# Mutating a nanobody against a GNAT family acetyltransferase

Our target was a GNAT family acetyltransferase from Alphaproteobacteria.

Target sequence: MGVSIRAATVADREATVALWEAAGLTRPWNDPRGDFDLALATPTSTILLAEIAAALEGSVMVGFDGHRGWVYYLATAPGCRGQGIGHALMTAAENWLKALGSPKIQLMVRGDNASARGFYNSLGYELQDVVTMGKRF

Starting nanobody, numbered sequentially along the chain: QVQLVESGGGLVQAGGSLRLSCAASRSSFSFDLWGWYRQAPGKQRELVADILPSGSTNYADSVKGRFTIARDNAKNTAYLQMNSLKPEDTAVYYCNAFRLGGDVRQLWGQGTQVTVSS

Predicted structure:
């Protein structure tokens, strides 16, 4: 059974947020429904969904800031590990960005998350020798 | 429903050439980006080449100078010309097509075997 990729619509908000929560990607200081809505409303970003037999099994948020492509909220359903859903989503995010003209795709992984680093390394992503700096508004 | 159909694979001696084709089953459905990927036994699927809407092309380092990707929009078809083949090029080759816009779509072919004998 193959993985099908499509873009999210507003009808997908609750199912997608539920997937993010189940994947442990939400935090008390974030607004995941707001994040979903902003991603769809921004012309250079979207949310891609992975389905198996019409069931939502994964998602990735992808955006182009005019310089680089970025991904956030890569989630797979807990029962679907090993089915290549993450690989399918990242390939689709890469294609989405390439079609928009992005020269590069980037993401941030917590320093202590060896599992995520291993996953992205297996897809050809390289660790960059930089840190991020942020300021909350 | 649109499908991608690969052809042109087979067995070839090292140093030989093959030309892969990938045709969409419905000519009225257009794609923005075409790519070729390959997967050798026990390896992850890797990008070999892609061709962007602009006509710009990208190649994996291992195939630069030997492989050429092309597209024919009128035939809704992509091609991969593979020259100077090496045993290391042995893999199943997959066509990938991507449609940007309101109806985002990504399709994969079922794969065609390329075997390069030494």
């Amino acid at each position: 059974m193959g993985v099908s990729i499509r873009a999210a619509t507003v009808a997908d908000r609750e199912a997608t947020v539920a997937l993010w929560e189940a994947a442990g990607l939400t935090r008390p200081w974030n607004d995941p429904r707001g994040d979903f809505d902003l991603a769809l409303a921004t012309p250079t970003s979207t949310i891609l969904l992975a389905e198996i037999a019409a069931a939502l099994e994964g998602s990735v948020m992808v955006g182009f800031d005019g310089h680089r492509g970025w991904v956030y909220y890569l989630a797979t359903a807990p029962g679907c590990r090993g089915q290549g859903i993450g690989h399918a989503l990242m390939t689709a995010a890469e294609n989405w960005l390439k079609a928009l003209g992005s020269p590069k795709i980037q993401l941030m992984v917590r320093g202590d998350n060896a599992s995520a680093r291993g996953f992205y390394n297996s897809l050809g992503y390289e660790l960059q020798d930089v840190v991020t700096m942020g300021k909350r508004f | 429903q649109v499908q991608l159909v690969e052809s042109g694979g087979g067995l070839v001696q090292a140093g030989g050439s093959l030309r892969l084709s990938c045709a969409a089953s419905r000519s009225s459905f257009s794609f923005d980006l075409w790519g070729w990927y390959r997967q050798a036994p026990g390896k992850q699927r890797e990008l070999v080449a892609d061709i962007l809407p602009s006509g710009s092309t990208n190649y994996a380092d291992s195939v630069k100078g030997r492989f050429t990707i092309a597209r024919d929009n009128a035939k809704n078809t992509a091609y991969l010309q593979m020259n100077s083949l090496k045993p290391e090029d042995t893999a199943v080759y997959y066509c990938n097509a991507f449609r940007l816009g309101g109806d985002v779509r990504q399709l994969w072919g079922q794969g065609t075997q390329v075997t390069v004998s030494s």

Every structure and outcome here was computed rather than measured, with each effect resting on how a predicted interface was rated.

## N58→D and Q106→D

Following N58→D and Q106→D, predicted binding was enhanced. In CDR3, Q106 had rested on target A92 and hydrogen-bonded to target N95; the aspartate lay against target I5 instead. In CDR2, D58 began to graze target K98, perhaps favored by its opposite charge. We could not divide the credit, and both mutations entered the current lead.

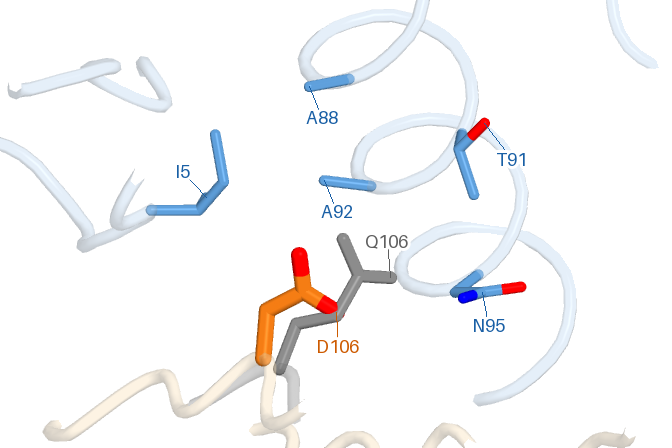
Q106→D beside target I5, T91, A92 and N95, with the old side chain gray, the new one orange and target residues blue. Only one of the repeated predictions is pictured each time, with dashes for its possible hydrogen bonds; the discussion ignores those that don't recur across predictions.

## L100→A and V104→L

The effect of L100→A and V104→L, both in CDR3, was stronger predicted binding. Binder L100 had pressed against target W96, A99 and L100, whereas alanine only brushed the first two. Position 104 went from target A7 and L48 to the strand residues I5, R6 and A7, and binder D32 reached target A99. Redistributing bulk may have seated the loop better. This candidate became the current lead.

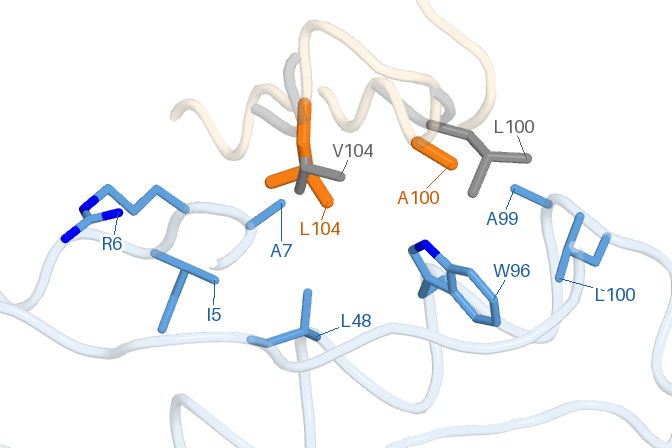
V104→L and L100→A with target I5, R6, A7, L48, W96, A99 and L100.

## L33→P and L104→T

Swapping in L33→P and L104→T left a far weaker predicted binder, with no reliable pose. L33, in CDR1, had lain against target N95 and K98, and L104 along the target strand. Proline restricts the backbone and threonine offers less nonpolar surface, so either could have been responsible.

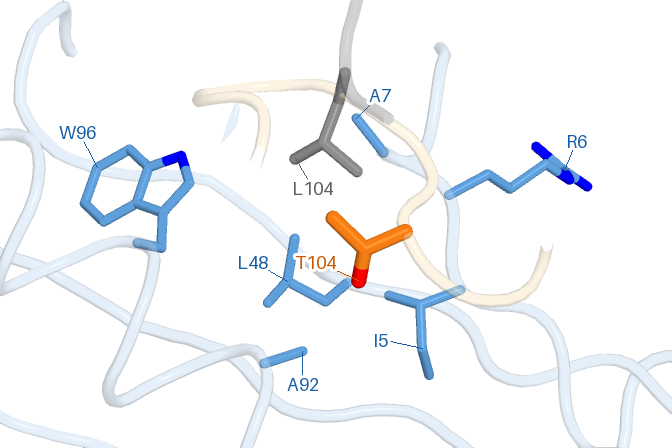
L104→T laid onto the earlier pose, near target I5, R6, A7 and W96.

## D32→N and A100→V

In this model, D32→N and A100→V appeared to leave the nanobody much worse at binding. N32, in CDR1, still met target A99, and V100 made fuller contact with target W96 and A99 than alanine had. The contacts alone did not explain the drop.

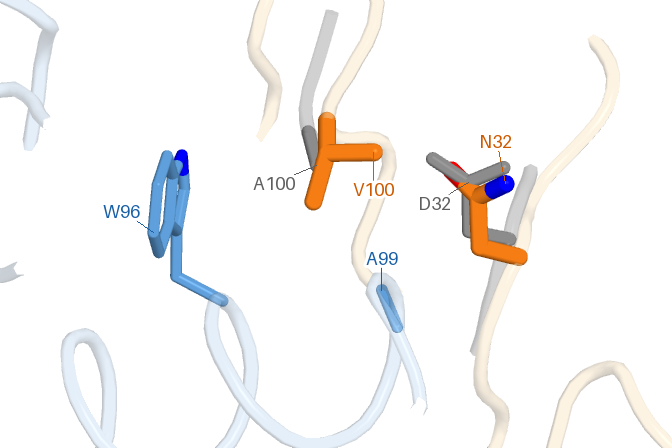
A100→V and D32→N beside target W96 and A99.

## S30→T

We annotated S30→T as roughly neutral for predicted affinity. Neither side chain at this CDR1 position made steady contact with the target, so the extra methyl group presumably had nothing to engage. We kept serine.

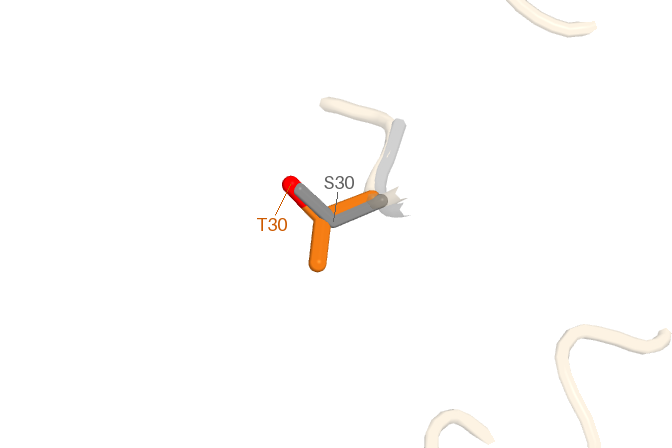
S30→T, with no target residue close enough to draw.

## L52→W and D106→H

Following L52→W and D106→H, predicted binding was reduced. In CDR2, L52 had only skimmed target K98 and A99; tryptophan covered target K98, G101 and S102, and binder P53 reached target A99. H106 left target I5 for T91 and A92, restoring the hydrogen bond to N95. So a broader interface was not necessarily a better one, and the current lead stood.

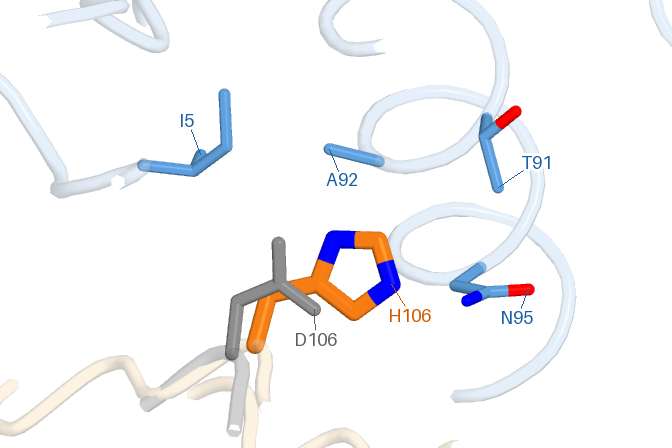
D106→H among target I5, T91, A92 and N95.

## F98→L and A100→V

The effect of F98→L and A100→V was much weaker predicted binding. The CDR3 ring of F98 had spanned the target's helical residues A92, N95 and W96; leucine kept only N95. V100 leaned on target W96 and A99, and framework Y37 gained a hydrogen bond to target N95. But binder D32, D106 and W108 lost target A99, I5 and T91 respectively, suggesting that the whole nanobody had shifted.

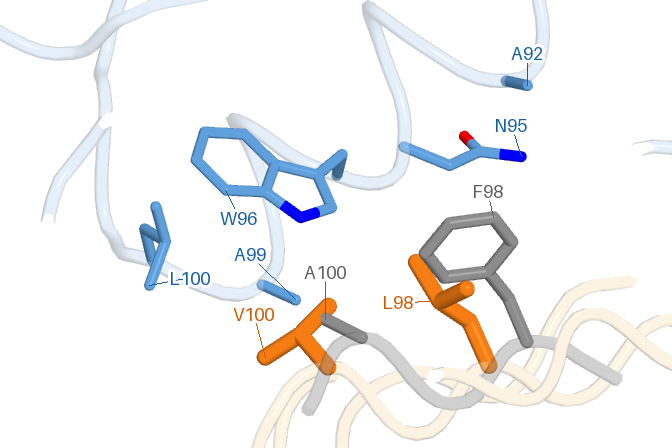
F98→L and A100→V with target A92, N95, W96, A99 and L100.

## A100→W and D106→L

Swapping in A100→W and D106→L gave a far weaker predicted binder that could not be placed with confidence. Tryptophan may have crowded target W96 and A99, which alanine had just touched, while leucine removed the charge beside target I5. We could not separate the two effects.

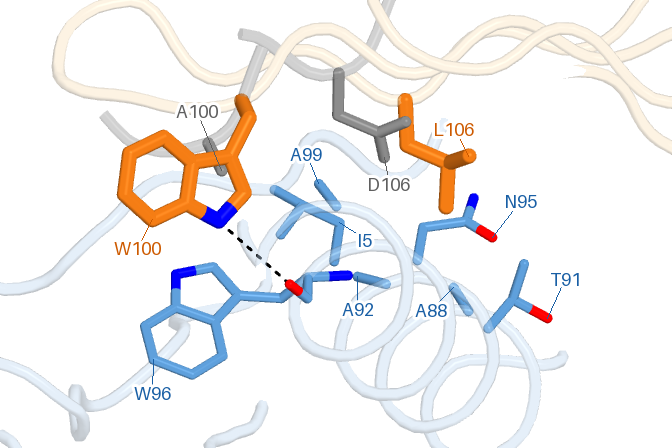
D106→L and A100→W near target I5, A92, N95, W96 and A99.

## D50→H and L52→Y

In this model, D50→H and L52→Y appeared to make binding much worse. D50, in CDR2, had formed a salt bridge with target K98. Histidine instead lay against that lysine and hydrogen-bonded to it and to target N95. Y52 also settled on the lysine, and binder Y37 bonded to target N95. Plausibly, these gains could not replace the charge pair.

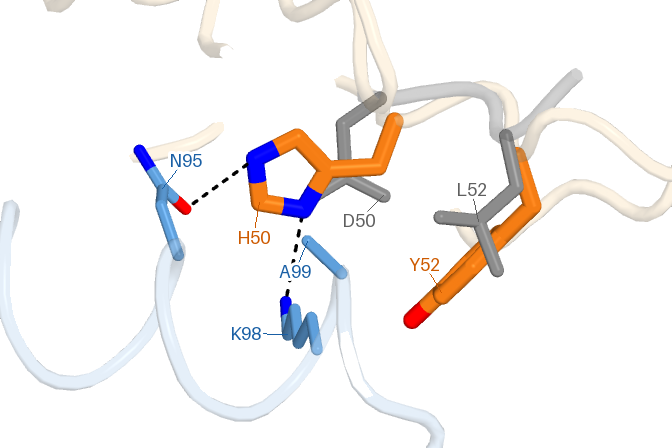
D50→H and L52→Y facing target N95, K98 and A99.

## D32→L

We annotated D32→L as strongly reducing predicted affinity. Aspartate had sat against target A99, and with leucine there was no dependable pose. You might expect a nonpolar residue to suit an alanine neighbor, but the aspartate's polarity or charge evidently mattered, perhaps for the shape of the loop.

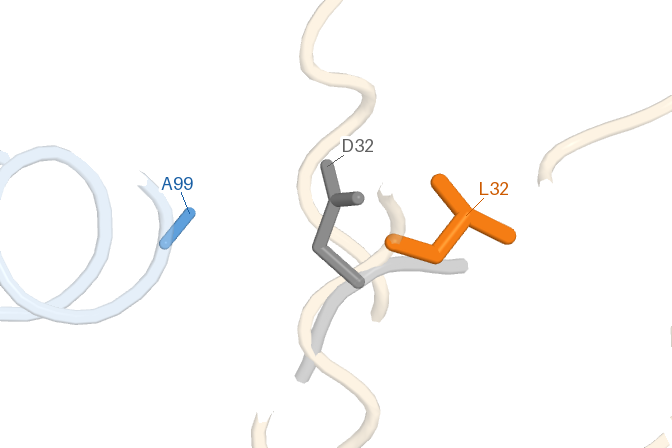
D32→L next to target A99.

## L52→Y and R105→E

Following L52→Y and R105→E, predicted binding fell sharply and the pose became uncertain. L52 had lightly touched target K98 and A99, while R105, in CDR3, had no steady target contact. The larger ring or the charge reversal could have been at fault; the contacts did not settle it.

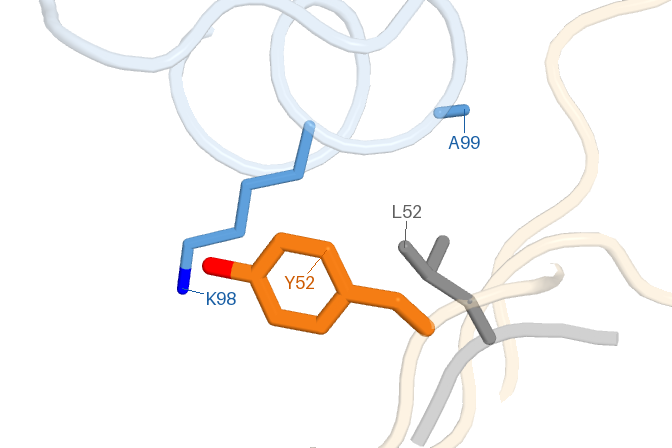
L52→Y next to target K98 and A99.

## L33→V

The effect of L33→V was stronger predicted binding. Leucine had contacted target N95 and K98; valine contacted K98 and A99, and binder L52 now rested more fully on that lysine. The shorter, still nonpolar side chain may have let CDR1 and CDR2 fit more snugly against the helix. This candidate became the current lead.

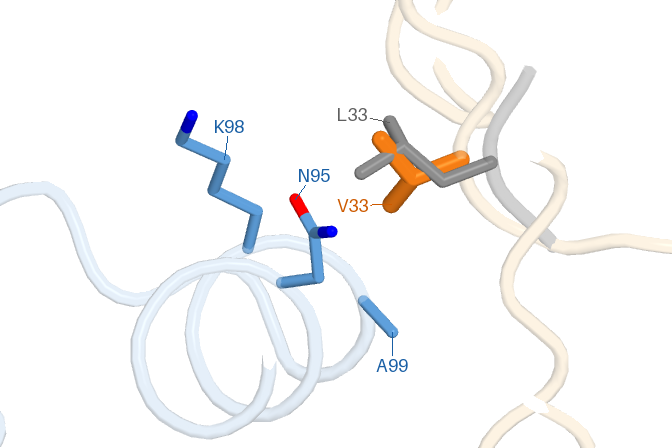
L33→V against target N95, K98 and A99.

## V33→N and L52→D

Swapping in V33→N and L52→D left a much weaker predicted binder, without a trustworthy pose. Both original residues had lain against target K98, with V33 also on A99. Lysine has a long nonpolar stem beneath its charge, and two polar replacements probably covered it poorly.

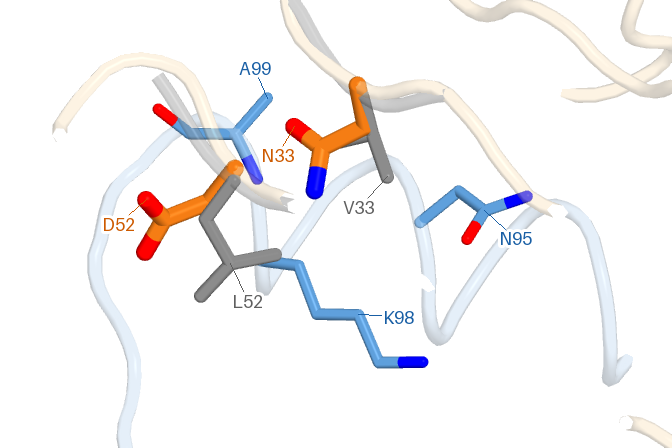
V33→N and L52→D laid onto the earlier pose, by target N95, K98 and A99.

## F29→L

In this model, F29→L appeared to leave binding about the same. This CDR1 position made no lasting target contact before or after, which probably explained the tolerance. The current lead kept phenylalanine.

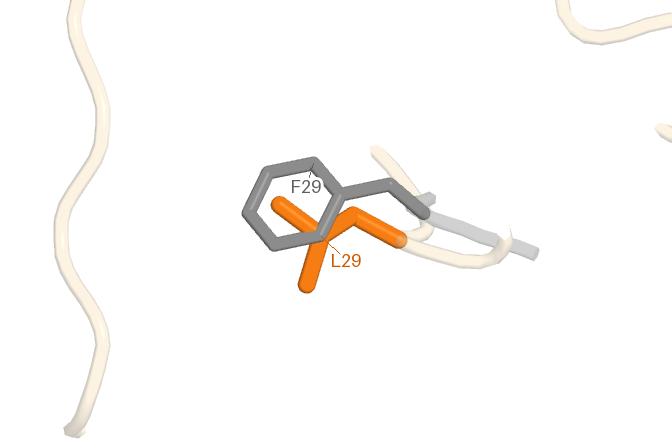
F29→L, with no target residue near enough to show.

## D32→N

We annotated D32→N, this time alone, as reducing predicted affinity. The contact with target A99 survived and the size hardly changed, which pointed to the lost negative charge, although we saw no salt bridge. The drop was milder than with A100→V alongside, suggesting that valine had added its own cost.

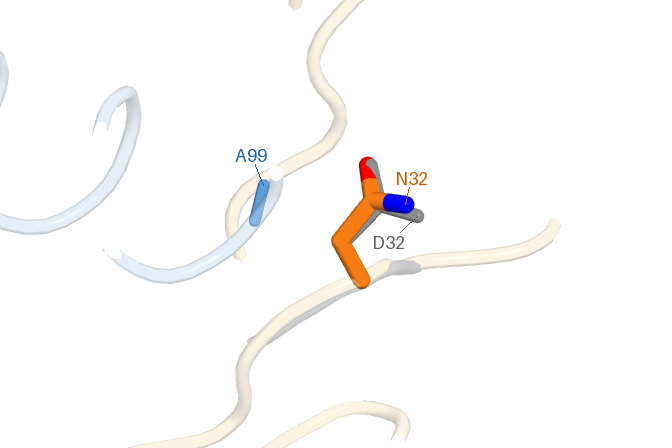
D32→N beside target A99.

## V33→A and F98→L

Following V33→A and F98→L, predicted binding was greatly reduced, and no convincing pose emerged. V33 had covered target K98 and A99, and F98 target A92, N95 and W96. Shrinking both probably left too little nonpolar surface against the helix.

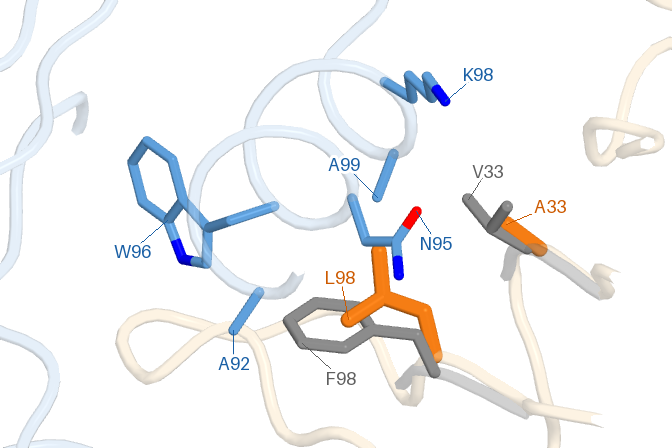
F98→L and V33→A laid onto the earlier pose, with target A92, N95, W96, K98 and A99.

## N96→S and F98→L

The effect of N96→S and F98→L was far weaker predicted binding, again with an unreliable pose. In CDR3, N96 had hydrogen-bonded to target N95, which the shorter serine might not reach. Every candidate carrying F98→L had fared badly, casting suspicion on the loss of the ring, but that mutation never came alone.

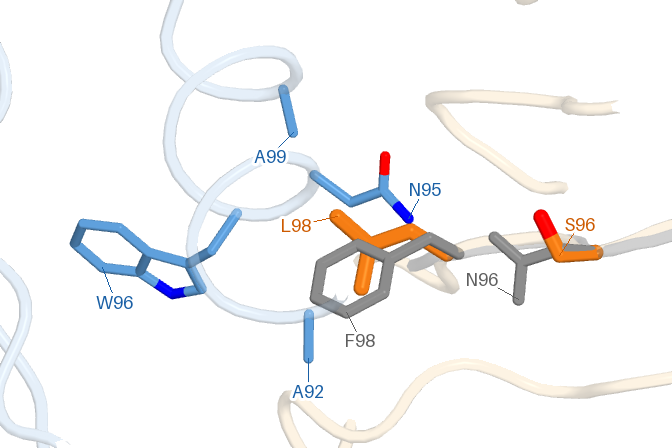
F98→L and N96→S laid onto the earlier pose, with target A92, N95, W96 and A99.

## L52→R and L104→R

Swapping in L52→R and L104→R gave a far weaker predicted binder with no settled pose. L52 had rested on target K98, and L104 on target R6 and A7. Each arginine thus brought a positive charge toward another, making repulsion a reasonable guess.

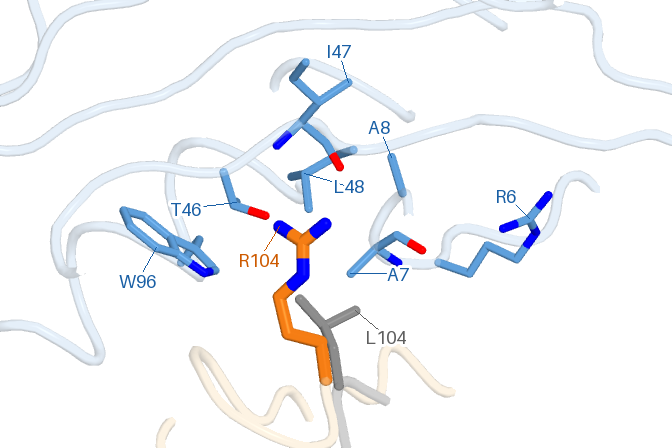
L104→R laid onto the earlier pose, near target R6, A7, L48 and W96.

## What this target wants from a binder

The best design overall carried L33→V, N58→D, L100→A, V104→L and Q106→D. It had a confidently modelled interface and was predicted to bind far better than the starting nanobody.

Final sequence: QVQLVESGGGLVQAGGSLRLSCAASRSSFSFDVWGWYRQAPGKQRELVADILPSGSTDYADSVKGRFTIARDNAKNTAYLQMNSLKPEDTAVYYCNAFRAGGDLRDLWGQGTQVTVSS

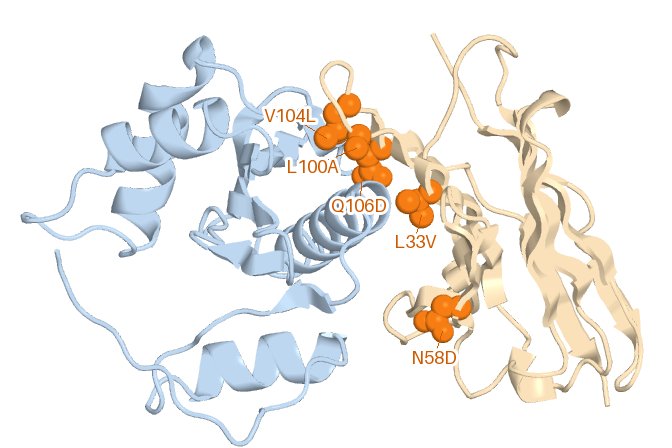
The final complex, with the target pale blue, the binder pale orange and side chains that differ from the start as orange spheres.

The predictions favored a close fit along the target's helical face. On the binder, that meant aromatic F98 across target A92, N95 and W96, with N96 hydrogen-bonding to target N95. Target K98 was best served by D50 pairing with its charge and by nonpolar V33 and L52 lying against it. Beside target A99, the binder did best with an acidic residue at 32 and a small one at 100.

On the target strand, the favored arrangement put binder L104 against R6 and A7, and binder D106 against I5. Framework Y37 and W108 met target T91, and framework Q44 met target H87.

The clearest thing to avoid was replacing binder D32. Paired mutations also argued, less directly, against enlarging binder position 100, losing the F98 ring or the D50 salt bridge, and putting aromatic or charged residues at 52 or polar ones at 33 and 104. Above all, the predictions favored suitable size and charge over simply adding contacts.